# Reading an antibody interface with ClpS

The starting design is an antibody Fv modelled against helices of the bacterial ATP-dependent Clp protease adapter protein ClpS. Structures and binding outcomes here are all computed, not measured.

Target: MPKGKPRAKPEGDVEVVTEKGTRTEKPRLWRVILHNDDYTTMEFVIEVLTSVFNKTAAEATDLMWQVHRRGACVAGVYTHEVAETKIGRVEAMAREAEFPFLATMERDE

Starting design: VH: QVQLVESGGGVVQPGRSLRLSCAASGFTFSEYGMHWVRQAPGKGLEWVALIRGVLDRKYYSDSVKGRFTISRDNSKNTLYLQLKSLRPDDTAVYYCVGRSYDDDDLLIEHWGQGTLVTVSS VL: DIQMTQSPSSLSASIGDRVTITCRASRHIYRLLNWYQHKPGRAPKLLIYEASNLQAGVPSRFSGSGSGTDFTFTISSLQPEDFATYYCQQDLSNPSAFGGGTKVDIK

The two are predicted to dock like this:
Amino acid sequence: MPKGKPRAKPEGDVEVVTEKGTRTEKPRLWRVILHNDDYTTMEFVIEVLTSVFNKTAAEATDLMWQVHRRGACVAGVYTHEVAETKIGRVEAMAREAEFPFLATMERDE
Amino acid sequence: QVQLVESGGGVVQPGRSLRLSCAASGFTFSEYGMHWVRQAPGKGLEWVALIRGVLDRKYYSDSVKGRFTISRDNSKNTLYLQLKSLRPDDTAVYYCVGRSYDDDDLLIEHWGQGTLVTVSS
Amino acid sequence: DIQMTQSPSSLSASIGDRVTITCRASRHIYRLLNWYQHKPGRAPKLLIYEASNLQAGVPSRFSGSGSGTDFTFTISSLQPEDFATYYCQQDLSNPSAFGGGTKVDIK
Repeated sequence: MPKGKPRAKPEGDVEVVTEKGTRTEKPRLWRVILHNDDYTTMEFVIEVLTSVFNKTAAEATDLMWQVHRRGACVAGVYTHEVAETKIGRVEAMAREAEFPFLATMERDE
Repeated sequence: QVQLVESGGGVVQPGRSLRLSCAASGFTFSEYGMHWVRQAPGKGLEWVALIRGVLDRKYYSDSVKGRFTISRDNSKNTLYLQLKSLRPDDTAVYYCVGRSYDDDDLLIEHWGQGTLVTVSS
Repeated sequence: DIQMTQSPSSLSASIGDRVTITCRASRHIYRLLNWYQHKPGRAPKLLIYEASNLQAGVPSRFSGSGSGTDFTFTISSLQPEDFATYYCQQDLSNPSAFGGGTKVDIK
């Protein structure tokens, strides 16, 4: 599989080892979280995971069950700009389908 | 060796129906979202319809909604567009388009060469 | 639905010129904008996706920038093979939409 994706996109961020201590520079990665609710269908969750987060059908099914059983899942880890855009895609899809499906992002420690 | 080959275009009178097909090969058809895009003579590109690969979700432009039906048969690697109540302004080259993202978030997009639909009296 | 306003509708340029084309979305689309090249008798060709990502095999003289509602496509030094019509496309929501196109002609 060619690596034509500009994943070198990150800000000139240095990947800092996760040890605790005197380091002041941290990775600038963000995890995107998909949240359960009582109205969004399992089929829609699978559609989001495959179309926005590029999961296979099997992976999307497993993550959908995590959302259903655990209340949320991590859909992926990205730079801030990419994570923000992925959330935008989810929000647009949810609005079109009239579901309250929620995506959020948080720093990936 | 990816191929998308459209067929079913032709000359048809207004008000009639036509069915376009798009045969796919060289990729995992069921994983792709499939689109139709058209271009009328002397005009720009117009997005027409989408059907998702995992679920049977369908989306249409306002210009064709209620008249056109997109469908797919994953067992035959074939995309369809049923065109009903055709109008002269539906005259266009119709392109079959497959779109997916790979594991590295690289956009993969395949286009057919198009099939001409002419709607005239 | 999201409307895309592309400008200019046409331009004339010489080989070696810097060419700039703009697209404006009727609402915020993040970076979900694609750029296509279309030559008569050929299928459209994706050049840039998600505002600035160059498709594999596309020359580096092509670039894109912008986010939100305002987007720019640039050819840094126009080549003979670059005379074509260029389209932006919003890729946030369905129905999707193309801009009206920009025809780049030889001067």

Numbering runs sequentially along each chain. Antibody residues are marked VH or VL; unmarked residues belong to ClpS.

CDR-H2 lies over E43, E47 and T50, with VH R52, R57 and Y59 converging on E47. CDR-H3 reaches N54 and K86, while the VL loops follow the helix carrying E81, T85, R89 and A92. Each variant is compared with the parent, the best design so far.

## CDR-H3 and the VL surface

Problem: What does VH D104N/L106K with VL L32E do?

Solution: The modelled interaction gets much weaker, and no reliable pose emerges. Neither VH position has a steady contact in the parent, but VL L32 rests against T85 and R89. Glutamate may suit that snug spot poorly despite the nearby arginine, though the three mutations cannot be separated.

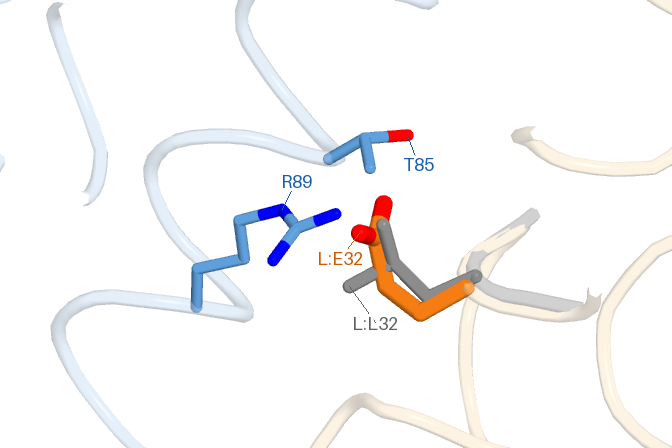
VL L32E overlaid on the parent's pose near T85 and R89, with the old side chain gray, the new one orange and target residues blue. Only one of the repeated predictions is pictured each time, with dashes for its possible hydrogen bonds; the discussion ignores those that don't recur across predictions.

Problem: How does VL Y49W/L92S fare?

Solution: Predicted binding weakens sharply, leaving the placement uncertain. VL L92 in CDR-L3 covers A92, and small, polar serine probably cannot replace that nonpolar contact. VL Y49, a framework residue without steady target contact, could also contribute.

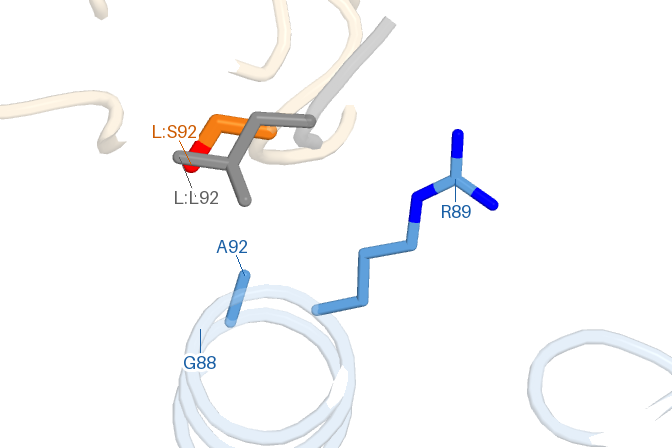
VL L92S beside G88, R89 and A92.

Problem: What follows from VH D105L with VL D91I?

Solution: The modelled interaction is far weaker, with no dependable pose. In the parent, VH D105 hydrogen-bonds to N54 and pairs with K86, while VL D91 forms a salt bridge and a backbone hydrogen bond with R89. Hydrocarbon side chains can keep neither salt bridge.

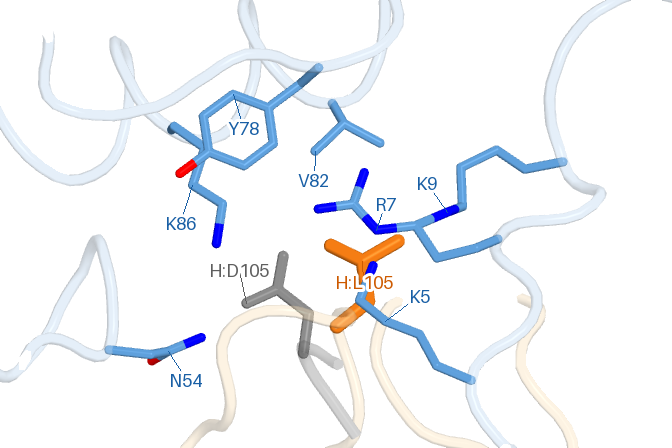
VH D105L overlaid on the parent's pose near N54, Y78, V82 and K86.

## CDR-H2 and the polar contacts across the site

Problem: What happens with VH L55I/Y59I and VL Y49W?

Solution: A much weaker interaction is predicted, and the docking becomes uncertain. VH L55 lies against E43 and E47, and VH Y59 hydrogen-bonds to E47. Isoleucine branches closer to the backbone than leucine and lacks tyrosine's hydroxyl, so both contacts may suffer. The framework tryptophan remains another suspect.

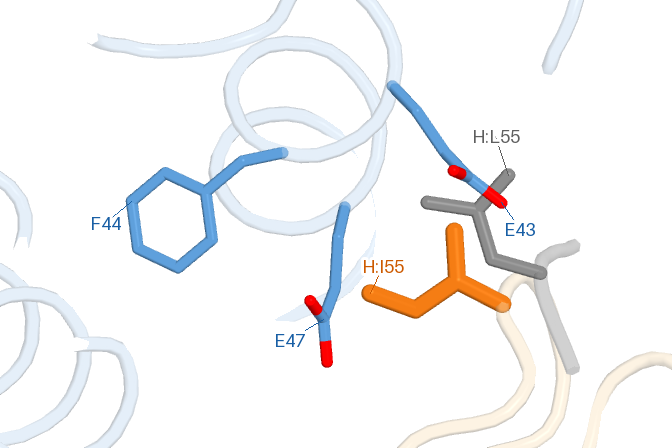
VH L55I beside E43, F44 and E47.

Problem: How does VH D105H with VL Y30Q compare?

Solution: The modelled interaction weakens greatly, without a trustworthy pose. Histidine offers K86 no negative charge, and glutamine lacks the flat ring that VL Y30 lays over T85 and G88. Either loss could matter.

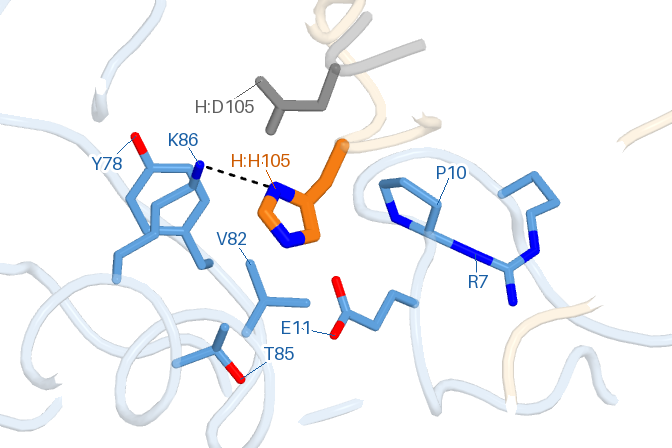
VH D105H near Y78, V82, T85 and K86.

Problem: What is the effect of VH R57S with VL R31Q?

Solution: Predicted binding gets weaker, and the pose is unresolved. Each arginine lies alongside a glutamate and forms a salt bridge with it, VH R57 with E47 and VL R31 with E81. Neutral replacements give up both pairings, at an unknown cost for each.

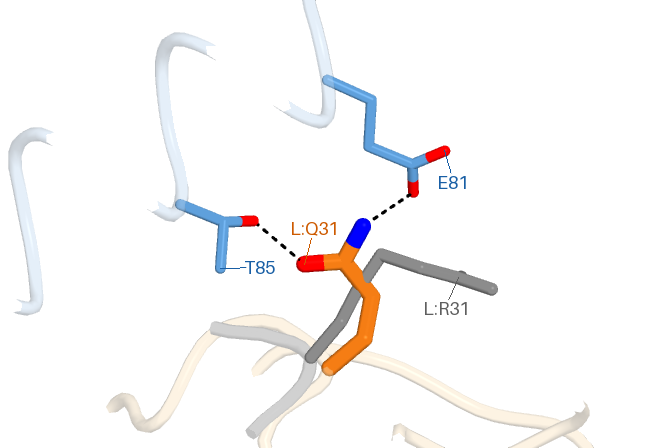
VL R31Q beside E81 and T85.

## CDR-H3 and the residues around R89

Problem: What does VH Y101H/L106E do?

Solution: The modelled interaction gets stronger, and this variant becomes the parent. VH H101 keeps the tyrosine's contact with N54, while VH E106, like the leucine, makes no steady contact. Elsewhere, VL Y30 gains a hydrogen bond to E91. A smaller, polar ring may suit N54, but the local contacts do not explain the gain.

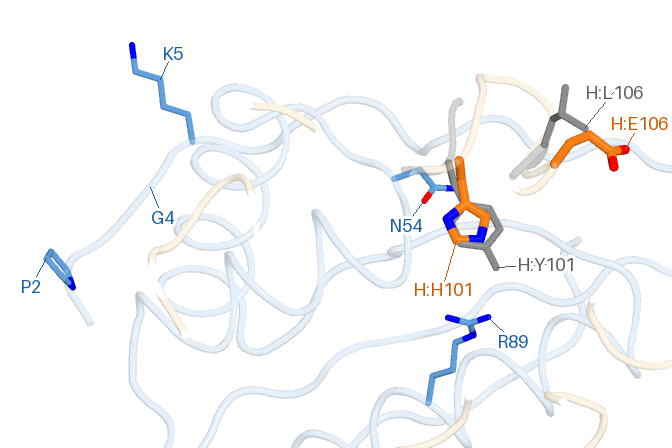
VH Y101H/L106E with N54 and R89 among the target residues drawn.

Problem: How does VH R57D with VL L92F fare?

Solution: The result is a far weaker modelled interaction and an unreliable placement. Aspartate puts negative charge where VH R57 pairs with E47, plausibly turning attraction into repulsion. The effect of enlarging VL L92 over A92 cannot be read separately.

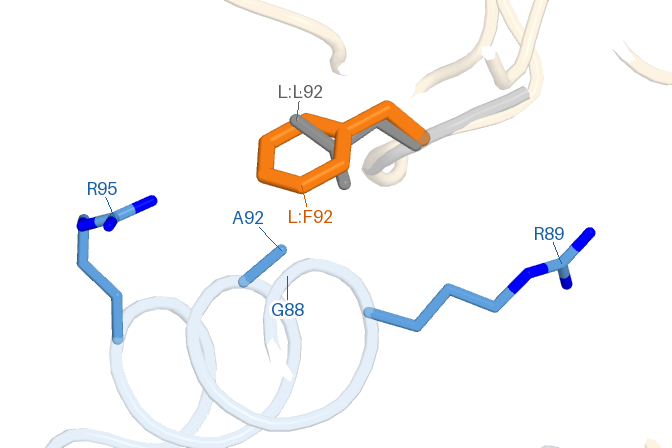
VL L92F overlaid on the parent's pose near G88, R89, A92 and R95.

Problem: What about VL D91N/L92F?

Solution: Predicted binding is much weaker, with no convincing pose. Asparagine resembles VL D91 in shape but cannot form its salt bridge to R89. The neighbouring phenylalanine adds bulk near A92 at the same time, so the cause stays open.

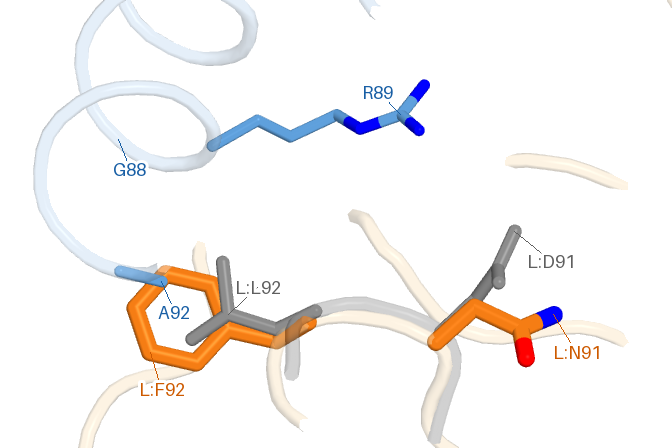
VL D91N/L92F beside G88, R89 and A92.

Problem: What comes of VL L32Y/E50P?

Solution: The modelled interaction weakens markedly, and the Fv finds no clear position. Tyrosine may crowd the space VL L32 fills against T85 and R89. Proline removes the salt bridge from VL E50 to R89 and could distort CDR-L2.

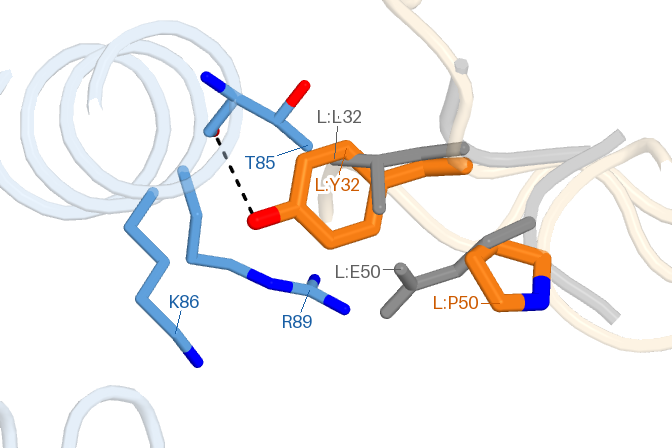
VL L32Y/E50P near T85, K86 and R89.

Problem: How does VH D105G with VL E50Y compare?

Solution: A weaker interaction is predicted, with the pose in doubt. Glycine has no side chain to reach N54 or K86, and tyrosine cannot balance the charge of R89. Removing two acids facing this basic patch is a plausible explanation.

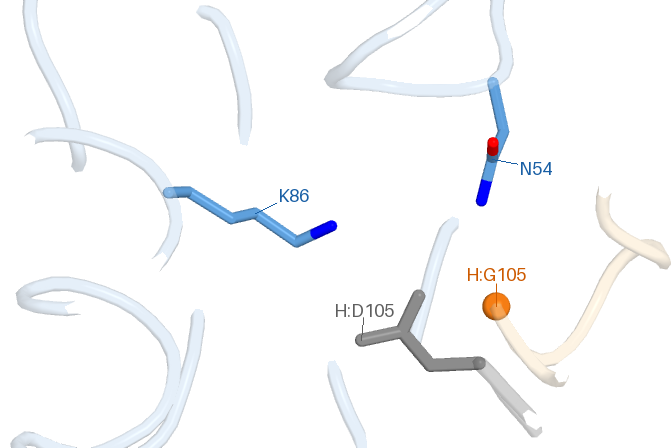
VH D105G near N54 and K86.

## CDR-H2 and the VL loops along the helices

Problem: What does VH V54F/L55P do?

Solution: The modelled interaction gets much stronger, making this the new parent. Where valine touches T50, VH F54 reaches I46 and A57 and makes a backbone hydrogen bond to T50. VH P55 keeps the leucine's contacts with E43 and E47 and adds I46. Better coverage of this nonpolar patch, perhaps with a stiffer loop, seems to outweigh the loss of VL Y30's hydrogen bond to E91.

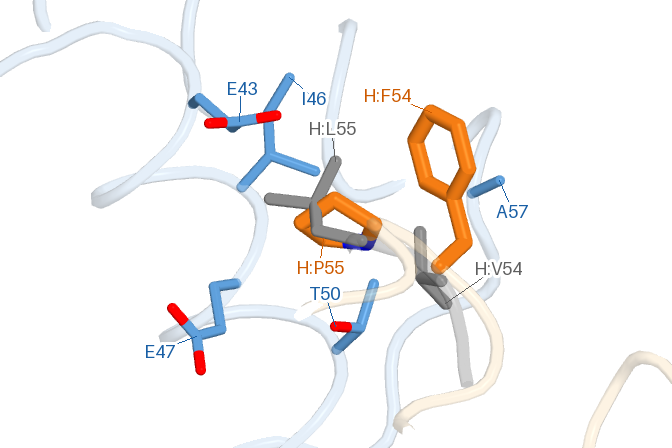
VH V54F/L55P against E43, I46, E47, T50 and A57.

Problem: What follows from VH E106D with VL R31I/L92F?

Solution: Predicted binding strengthens, and all three mutations are carried forward. VL I31 trades the salt bridge to E81 for close contact with both E81 and T85. VL F92 adds G88 to the leucine's contacts with R89 and A92, and VL Y30 now reaches E84. VH position 106 still has no steady contact.

Meanwhile, VL E50 and D91 lose their salt bridges to R89, and VL D91 its backbone hydrogen bond. Closer packing apparently compensates. The earlier losses involving VL L92F may therefore reflect its companion mutations or a different parent.

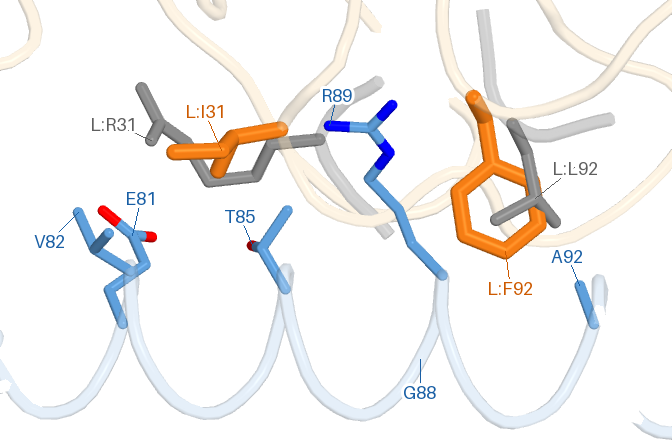
VL R31I/L92F along E81, T85, G88, R89 and A92.

Problem: How does VH F54L with VL L32I fare?

Solution: The modelled interaction becomes far weaker. Yet VH L54 still touches I46 and A57 and keeps the backbone bond to T50, while VL I32 still meets T85 and R89. These contacts do not explain the drop; a smaller side chain or altered branching may simply fit less closely.

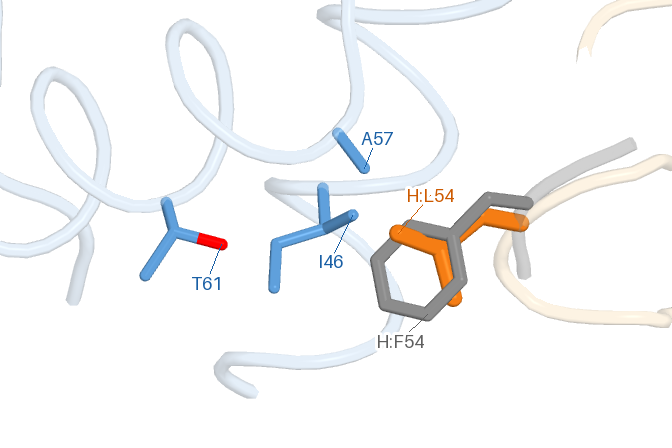
VH F54L near I46, A57 and T61.

Problem: What happens with VH R57K/D105I and VL Y30K?

Solution: Predicted binding weakens steeply, and no pose is well supported. Lysine preserves VH R57's charge but not its broad, forked tip against E47. Isoleucine forfeits VH D105's bonds to N54 and K86, and the other lysine replaces the ring covering E84, T85 and G88. Any of these could contribute.

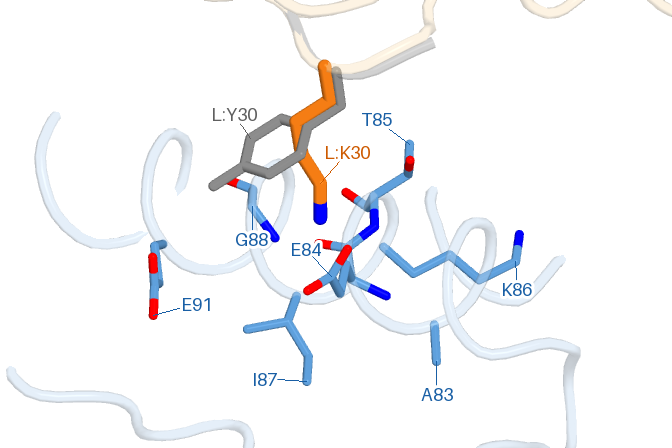
VL Y30K overlaid on the parent's pose near E84, T85, G88 and E91.

Problem: What is the effect of VH D105S with VL Y30W/F92Y?

Solution: The modelled interaction is much weaker. Both VL rings keep their contacts, and VL Y92 even adds a hydrogen bond to the G88 backbone. VH S105, however, only grazes N54 and loses the K86 salt bridge. That loss is the likeliest cause, although the larger rings may also fit less well.

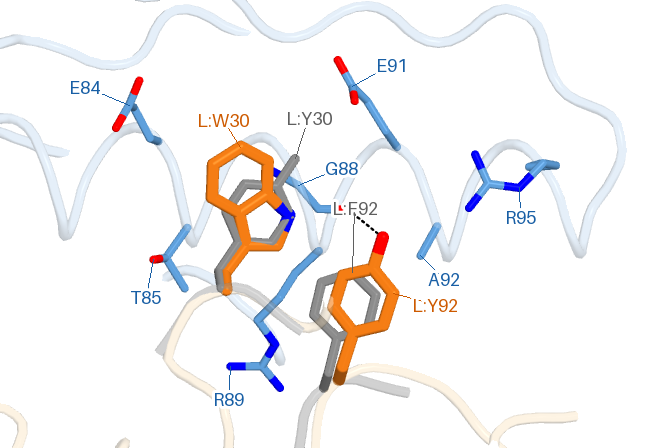
VL Y30W/F92Y beside E84, T85, G88, R89 and A92.

## What ClpS asks of a binder

The best design carries VH V54F/L55P/Y101H/L106D and VL R31I/L92F. Its modelled interaction is much stronger than the starting design's, and its interface is confidently predicted.

Final design: VH: QVQLVESGGGVVQPGRSLRLSCAASGFTFSEYGMHWVRQAPGKGLEWVALIRGFPDRKYYSDSVKGRFTISRDNSKNTLYLQLKSLRPDDTAVYYCVGRSHDDDDDLIEHWGQGTLVTVSS VL: DIQMTQSPSSLSASIGDRVTITCRASRHIYILLNWYQHKPGRAPKLLIYEASNLQAGVPSRFSGSGSGTDFTFTISSLQPEDFATYYCQQDFSNPSAFGGGTKVDIK

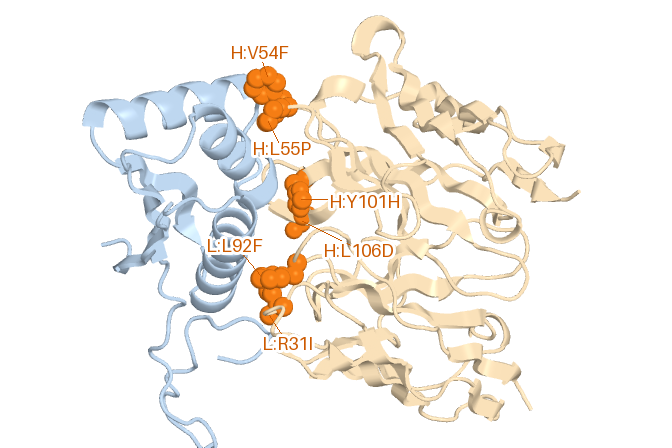
The whole final complex, with ClpS pale blue, the Fv pale orange and side chains that differ from the start as orange spheres.

The predictions favor two closely packed patches supported by polar anchors. In CDR-H2, aromatic VH F54 and compact VH P55 cover the area around I46, while positive VH R52 and R57 and the hydroxyl of VH Y59 hold E47. In CDR-H3, VH H101 and D105 hydrogen-bond to N54, and the aspartate also pairs with K86. Along the helix from E81 to A92, the models favor rings at VL Y30 and F92 and aliphatic side chains at VL I31 and L32.

The predictions argue against replacing VH D105, VH R57, VL Y30 or VL L32: every variant doing so is modelled as weaker, though always with other mutations present. Salt bridges to E81 and R89 appear dispensable when packing improves, but variants that replace VL E50 or D91 fare poorly. Even similar-looking substitutions deserve caution, since the same contacts can accompany much weaker predicted binding.